Biochemist: The target is an HTH luxR-type domain-containing protein from Alphaproteobacteria.

Target sequence: MSSTHRLTVACLDALGGAGFAPALEALAEATGARQLMVFEIGATGARCLMSRNYAAPGMAEILAAEYLNGWFRRDPLLPALRRLAPGRRRVLRVRPDTAGMAADYRRIFFDAPGLAGKTAVLCAGTGRRLIVNLYEAEDGAIDADLADLLALLVARHFEAAPVDRYAALSGLSARERDVCLGILAGQTADAIAHDMGLSAATVTTYRKRAYLKLGLTSRSALFALCRAGD

Starting nanobody: QVQLVESGGGLVQPGGSLRLSCAASGFTFHDYIMYWVRQPPGKGLEWVSGITSDGNLQIYADSVEGRFTIIRDNDKKMVYLQMTSLKTEDTAVYYCAKRFYKPGGDPDGYEGQGTQVTVSS

Predicted starting complex, target first:
Amino acid sequence: MSSTHRLTVACLDALGGAGFAPALEALAEATGARQLMVFEIGATGARCLMSRNYAAPGMAEILAAEYLNGWFRRDPLLPALRRLAPGRRRVLRVRPDTAGMAADYRRIFFDAPGLAGKTAVLCAGTGRRLIVNLYEAEDGAIDADLADLLALLVARHFEAAPVDRYAALSGLSARERDVCLGILAGQTADAIAHDMGLSAATVTTYRKRAYLKLGLTSRSALFALCRAGD
Amino acid sequence: QVQLVESGGGLVQPGGSLRLSCAASGFTFHDYIMYWVRQPPGKGLEWVSGITSDGNLQIYADSVEGRFTIIRDNDKKMVYLQMTSLKTEDTAVYYCAKRFYKPGGDPDGYEGQGTQVTVSS
């Protein structure tokens, strides 16, 4: 029984729940990816649903933040994503020297982090458009069928999660959002840290970053923001 | 003409503090994510910290989280690394960088001479 089989089962067992992210990150690593990025592209903006770099922890979060600060409008995959028929997925192989990639975009998102290219899966759901990115550090193809399976798991996971109740958190990184969701569920910092596999100090760091992005100064302000549906 | 000039290193006892500086020139500084990386004696390059181009997000390696702070000043084209609670394991040459990898994928994308930090009793 292959490790990818066991990891796929782990993702299925955790669909819609807090255990999905670490299981999917393990599956993405098993594809040989150096970095995983999952973006949702909406009518008014973009958000990062998942990010992980396996060689330089934290690099994915920095790159996702930069991407969300306007660079997503320059993503060469956006036209193909917008044209994708609902219910469809499309696997694309992207190298830094191909198809419509501006030099500054390539510098930031491929050259500087040492990424040789990516296998991307475009996903069109019933009102949600995702790009699932598996980045390569060295020459070598990530298996397209495995990438497609991984993207299906991602799509199903986020279809299971109630999107509207979390709209106010749409500008946060995935880890920032997960911390805020734990707070909204009434969990202590220690419980959140345990569930996420992080230290309590790291959870506090993510909470502070989230509050800064949301313009909040207190836990009660977070509850008020998310109750109003902003 | 890209230049990154690191300074502020030195010899310090465990538990001590240092502030590293990096002066940048020859590129559009505010368009770049900036990084601190280090090379411990006899070891490869390690990523230490990064900061987004607008300075709003800072991320750290687990080994330095809570002890190190990255700061940038886009007007002065400076990056800093404030180090506290230093350990012998922090001994390394420290570089600031506008990329972690060189073109072609080698993990030595720094361009300056670096600054030596030595933590020993």

All structures and binding changes here are computed predictions, not observations.

The binder's L57 only grazes target E61, I62 and A65. Would L57K hurt the binder's grip?

Structural biologist: No, it is predicted to improve it greatly, making this mutant the incumbent. K57 rests against target A65. Lysine probably suits the acidic neighbourhood better than leucine, though no salt bridge appears.

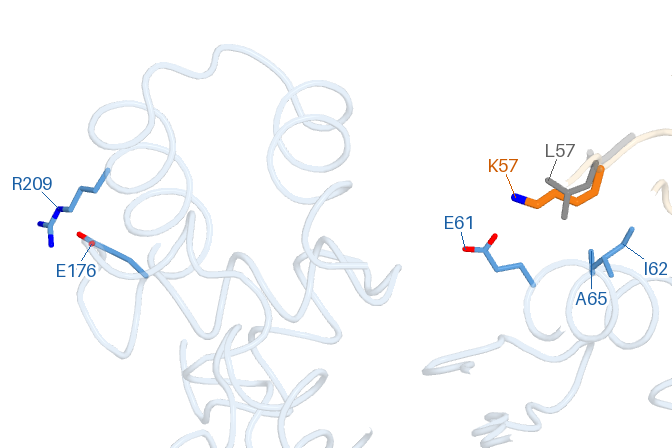
L57K near target E61, I62 and A65, with the old side chain gray, the new one orange and target residues blue. These views use one predicted model apiece and draw its polar contacts as dashes; some don't hold up in repeat predictions, and the text doesn't count them.

Biochemist: Binder G50 brushes target I62. Does G50T bind less or more avidly than the incumbent?

Structural biologist: Far less avidly, by prediction. Threonine presses against target M59 and I62, but the added contact may amount to crowding where glycine leaves room.

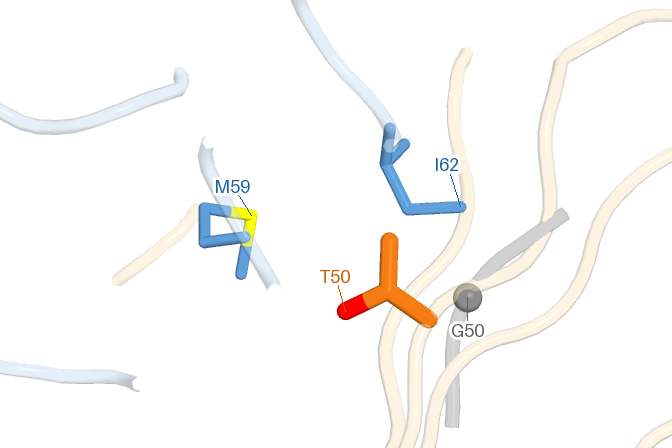
G50T beside target M59 and I62.

Biochemist: Binder S53 hydrogen-bonds to target E66 through both backbone and side chain. What's the verdict on S53H?

Structural biologist: Unfavourable, with much weaker predicted binding. The mutant cannot be placed reliably, so its contacts are unknown. A bulky ring probably cannot reproduce serine's close pairing with the carboxylate.

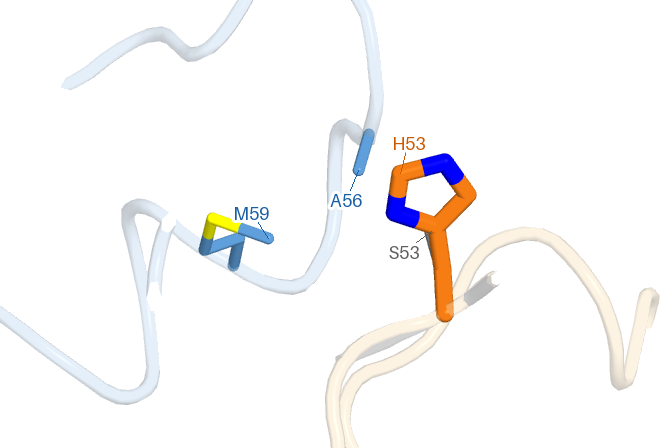
S53H with target A56 and M59, the old binder overlaid on the new pose.

Biochemist: Binder R99 lies against target A112. Would R99G loosen the hold?

Structural biologist: Yes, modelled binding weakens sharply. Glycine scarcely reaches A112 and the binder shifts, separating its Y32 from target R107 and its F100 from target A56. The long side chain may brace neighbouring contacts.

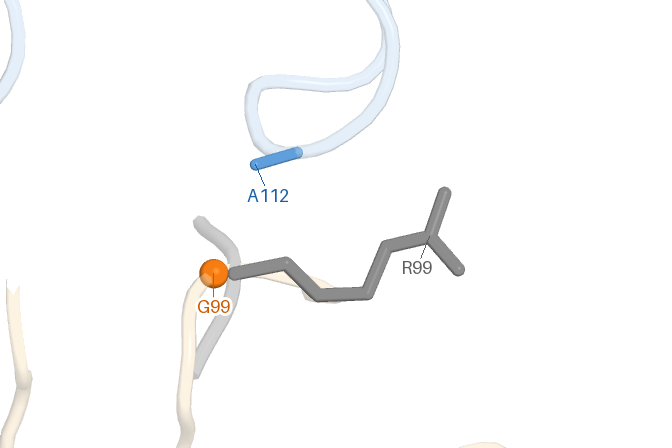
R99G with target A112, the old binder overlaid on the new pose.

Biochemist: Binder F100 touches target A56 and M59 and shares a backbone hydrogen bond with A112. Is F100E a less or more avid binder?

Structural biologist: Much less avid, the prediction says. Glutamate keeps the backbone bond and M59 contact, meets target P113 and forms a salt bridge with target R34. Binder D31 also pairs with target R107, and binder I33 reaches target L63. These gains apparently cannot replace an aromatic ring on the nonpolar A56 and M59 patch.

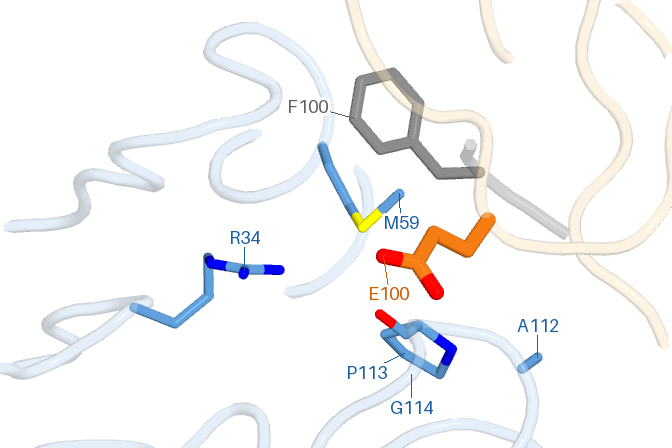
F100E with target R34, M59, A112 and P113, the old binder overlaid on the new pose.

Biochemist: Binder Y32 leans on target R107. What's the verdict on Y32M?

Structural biologist: Neutral. Predicted binding is about unchanged, and the incumbent stays. Methionine contacts target I108 instead, perhaps trading one modest contact for another.

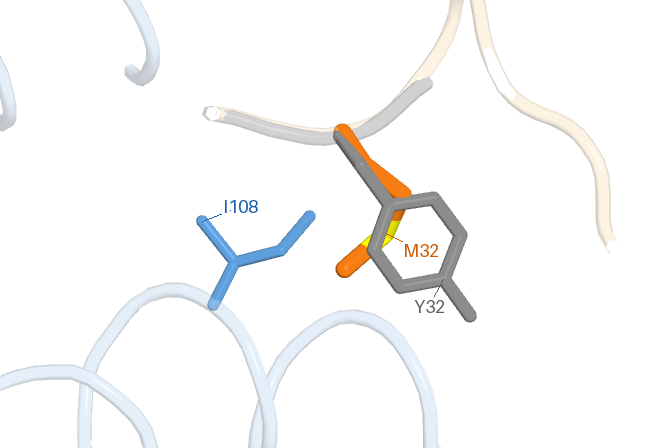
Y32M with target I108, the old binder overlaid on the new pose.

Biochemist: Back to binder G50, just grazing target I62. Would G50D hurt the grip?

Structural biologist: Yes, it is expected to weaken it severely. No dependable pose emerges. Aspartate probably brings the same crowding as threonine, plus a charge beside nonpolar residues.

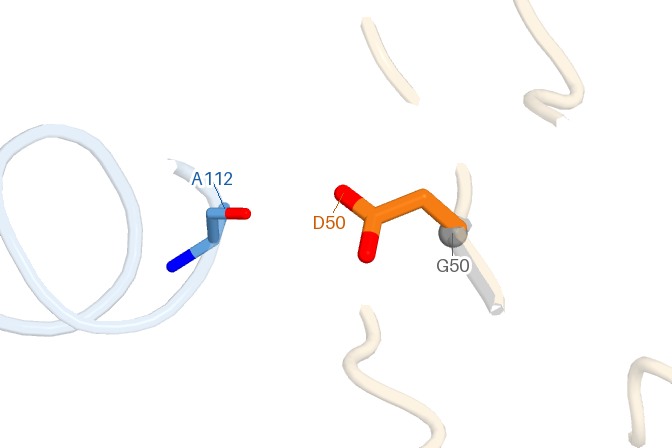
G50D with target A112, the old binder overlaid on the new pose.

Biochemist: Binder T52 sits against target I62 and A65. Does T52N bind less or more avidly?

Structural biologist: Far less avidly in the model. Asparagine only skims target I62, A65 and E66. Threonine's branched shape and methyl group likely give a fit that the amide lacks.

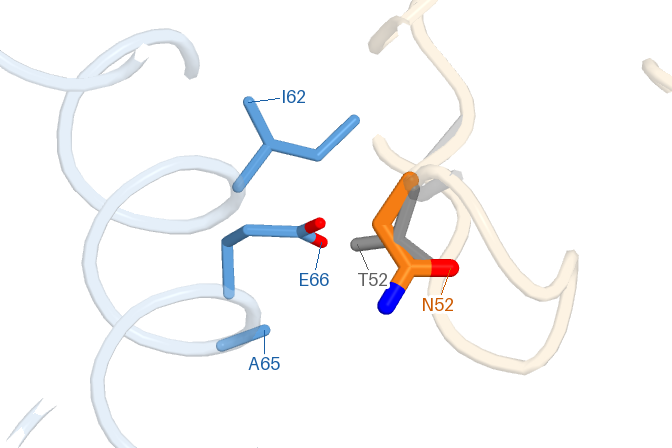
T52N with target I62, A65 and E66, the old binder overlaid on the new pose.

Biochemist: And the verdict on T52R, replacing that same contact with target I62 and A65?

Structural biologist: Unfavourable, with far weaker computed binding. Its placement is uncertain, but a long, charged side chain plausibly fits badly where compact threonine meets the helix.

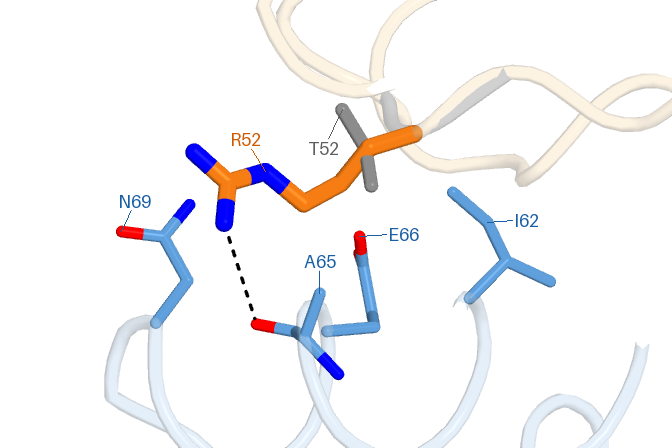
T52R with target I62, A65, E66 and N69, the old binder overlaid on the new pose.

Biochemist: Binder I59 contacts G58, E61 and I62 on that target helix. Would I59R weaken the hold?

Structural biologist: No, predicted binding improves greatly, and the substitution joins L57K in the incumbent. Arginine keeps those contacts and adds a salt bridge to E61, which probably outweighs lying against the target's like-charged K213. Binder W47 also gains target A56 and M59, and binder D31 makes a backbone hydrogen bond to target R107.

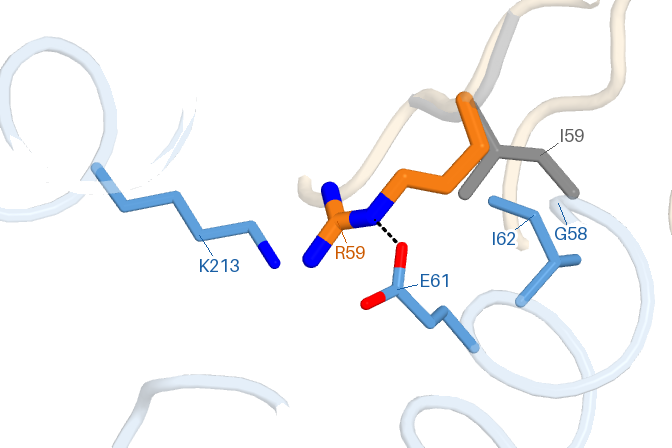
I59R with target G58, E61, I62 and K213, the old binder overlaid on the new pose.

Biochemist: Binder I33 nestles against target I62 and E66. Does I33N bind less or more avidly than the new incumbent?

Structural biologist: Much less avidly, as modelled, and without a trustworthy pose. Asparagine is similar in size, which suggests that isoleucine's nonpolar surface is what matters.

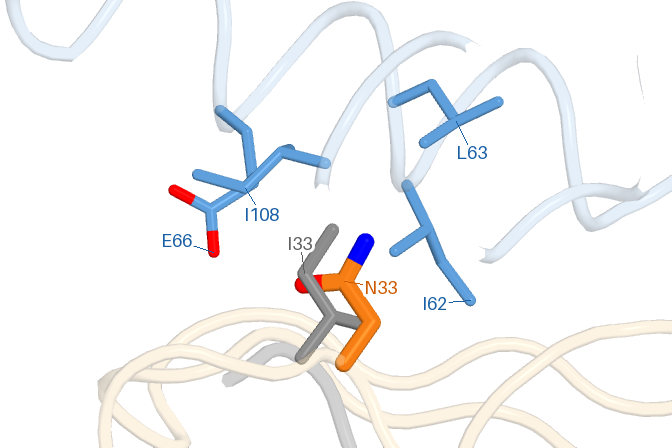
I33N among target I62, L63, E66 and I108.

Biochemist: Binder R99 still rests on target A112. What's the verdict on R99Y?

Structural biologist: Unfavourable, with weaker predicted binding. Tyrosine touches target D111 and A112, but binder D31 loses its backbone bond to target R107. As with glycine, removing arginine seems to disturb contacts nearby.

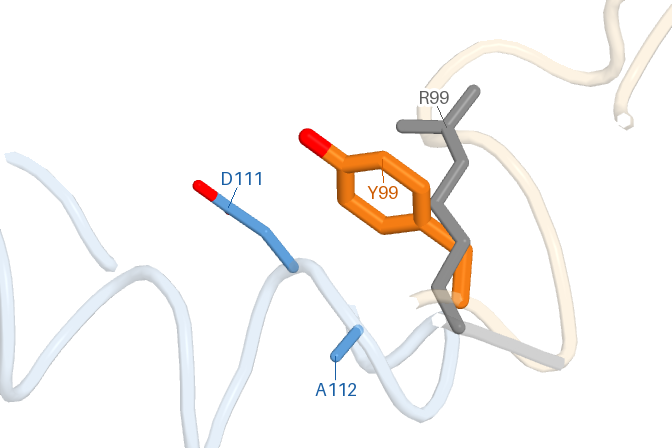
R99Y beside target D111 and A112.

Biochemist: Would G50R, at the binder's faint contact with target I62, hurt the grip?

Structural biologist: Yes, computed binding falls steeply, with no reliable arrangement of the complex. Neutral, acidic and basic replacements all fare badly, pointing to lack of space.

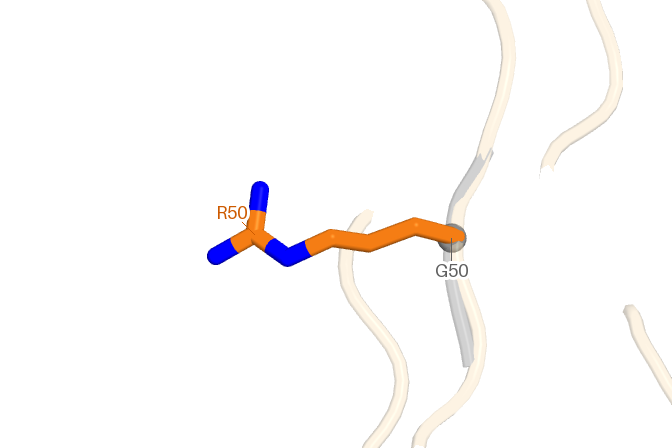
G50R, with the old binder overlaid on the new pose.

Biochemist: Binder I51 also makes only glancing contact with target I62. Is I51F less or more avid?

Structural biologist: Far less avid, by prediction. With the pose uncertain, contacts don't explain it. This position usually faces a nanobody's core, so a larger ring might distort the adjoining loop.

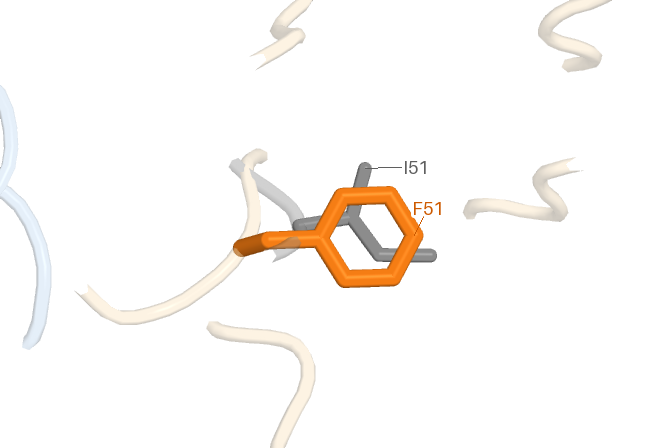
I51F, with the old binder overlaid on the new pose.

Biochemist: Binder Y35 lies against target M59. What's the verdict on Y35F?

Structural biologist: Favourable: predicted binding improves, and the incumbent takes on this substitution. Phenylalanine keeps M59 and adds target A112, while binder P103 gains target R34. Dropping the hydroxyl probably lets the ring settle on a nonpolar patch without burying a polar group.

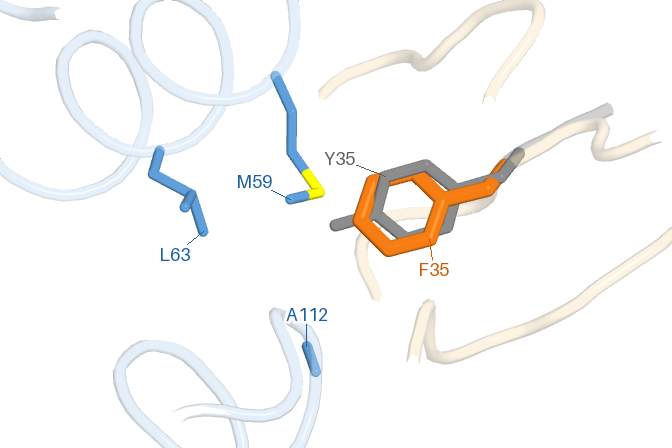
Y35F beside target M59, L63 and A112.

Biochemist: Binder Y32 still leans on target R107. Would Y32W loosen the grip?

Structural biologist: Yes, the expected loss is large. Tryptophan still meets R107, but binder D31 loses its backbone bond to that residue, and binder E65 no longer rests against target R209. The bigger, rigid ring may nudge the binder where flexible methionine can adapt.

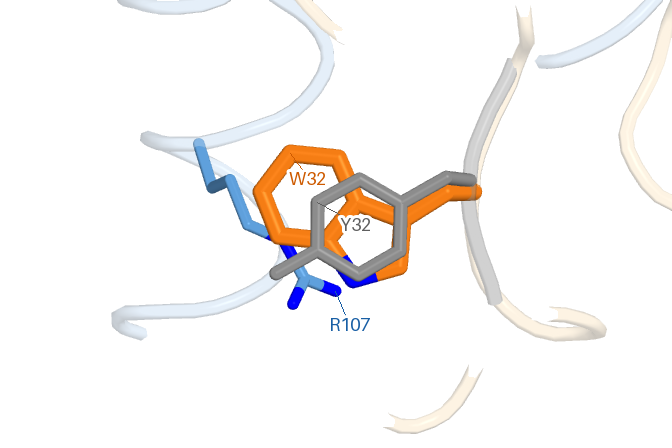
Y32W beside target R107.

Biochemist: Which design ranks best overall?

Structural biologist: Y35F+L57K+I59R, predicted to bind far better than the start, with a confidently modelled interface.

Its sequence: QVQLVESGGGLVQPGGSLRLSCAASGFTFHDYIMFWVRQPPGKGLEWVSGITSDGNKQRYADSVEGRFTIIRDNDKKMVYLQMTSLKTEDTAVYYCAKRFYKPGGDPDGYEGQGTQVTVSS

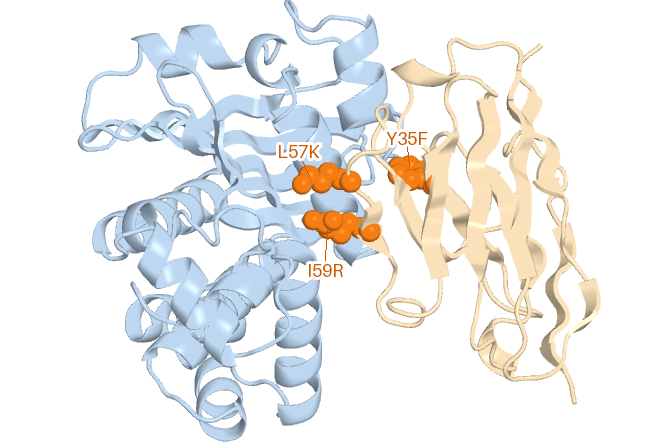
The final complex, with the target pale blue, the binder pale orange and the Y35F+L57K+I59R side chains as orange spheres.

Biochemist: What does this target want from a binder?

Structural biologist: The predictions favour a snug, nonpolar centre over target M59, I62 and A112, supplied by binder I33, F35, W47, T52 and F100. That means aromatic rings at 35 and 100, preferably without a hydroxyl at 35, and compact, branched side chains at 33 and 52. F100 also bonds backbone to backbone with target A112 and G114.

Around that centre, they favour long, basic side chains at binder 57 and 59, the latter pairing with target E61. Binder S53 and D54 hydrogen-bond to target E66 and N69 respectively, while binder D62 and E65 form salt bridges with target R209, though of these four only serine is probed by substitution.

They also favour keeping binder G50, I51 and R99, with tyrosine or methionine at 32. The things to avoid in the binder are a side chain at 50, extra bulk at 32 or 51 through 53, and polar replacements at 33 or 100, even when one offers a new salt bridge.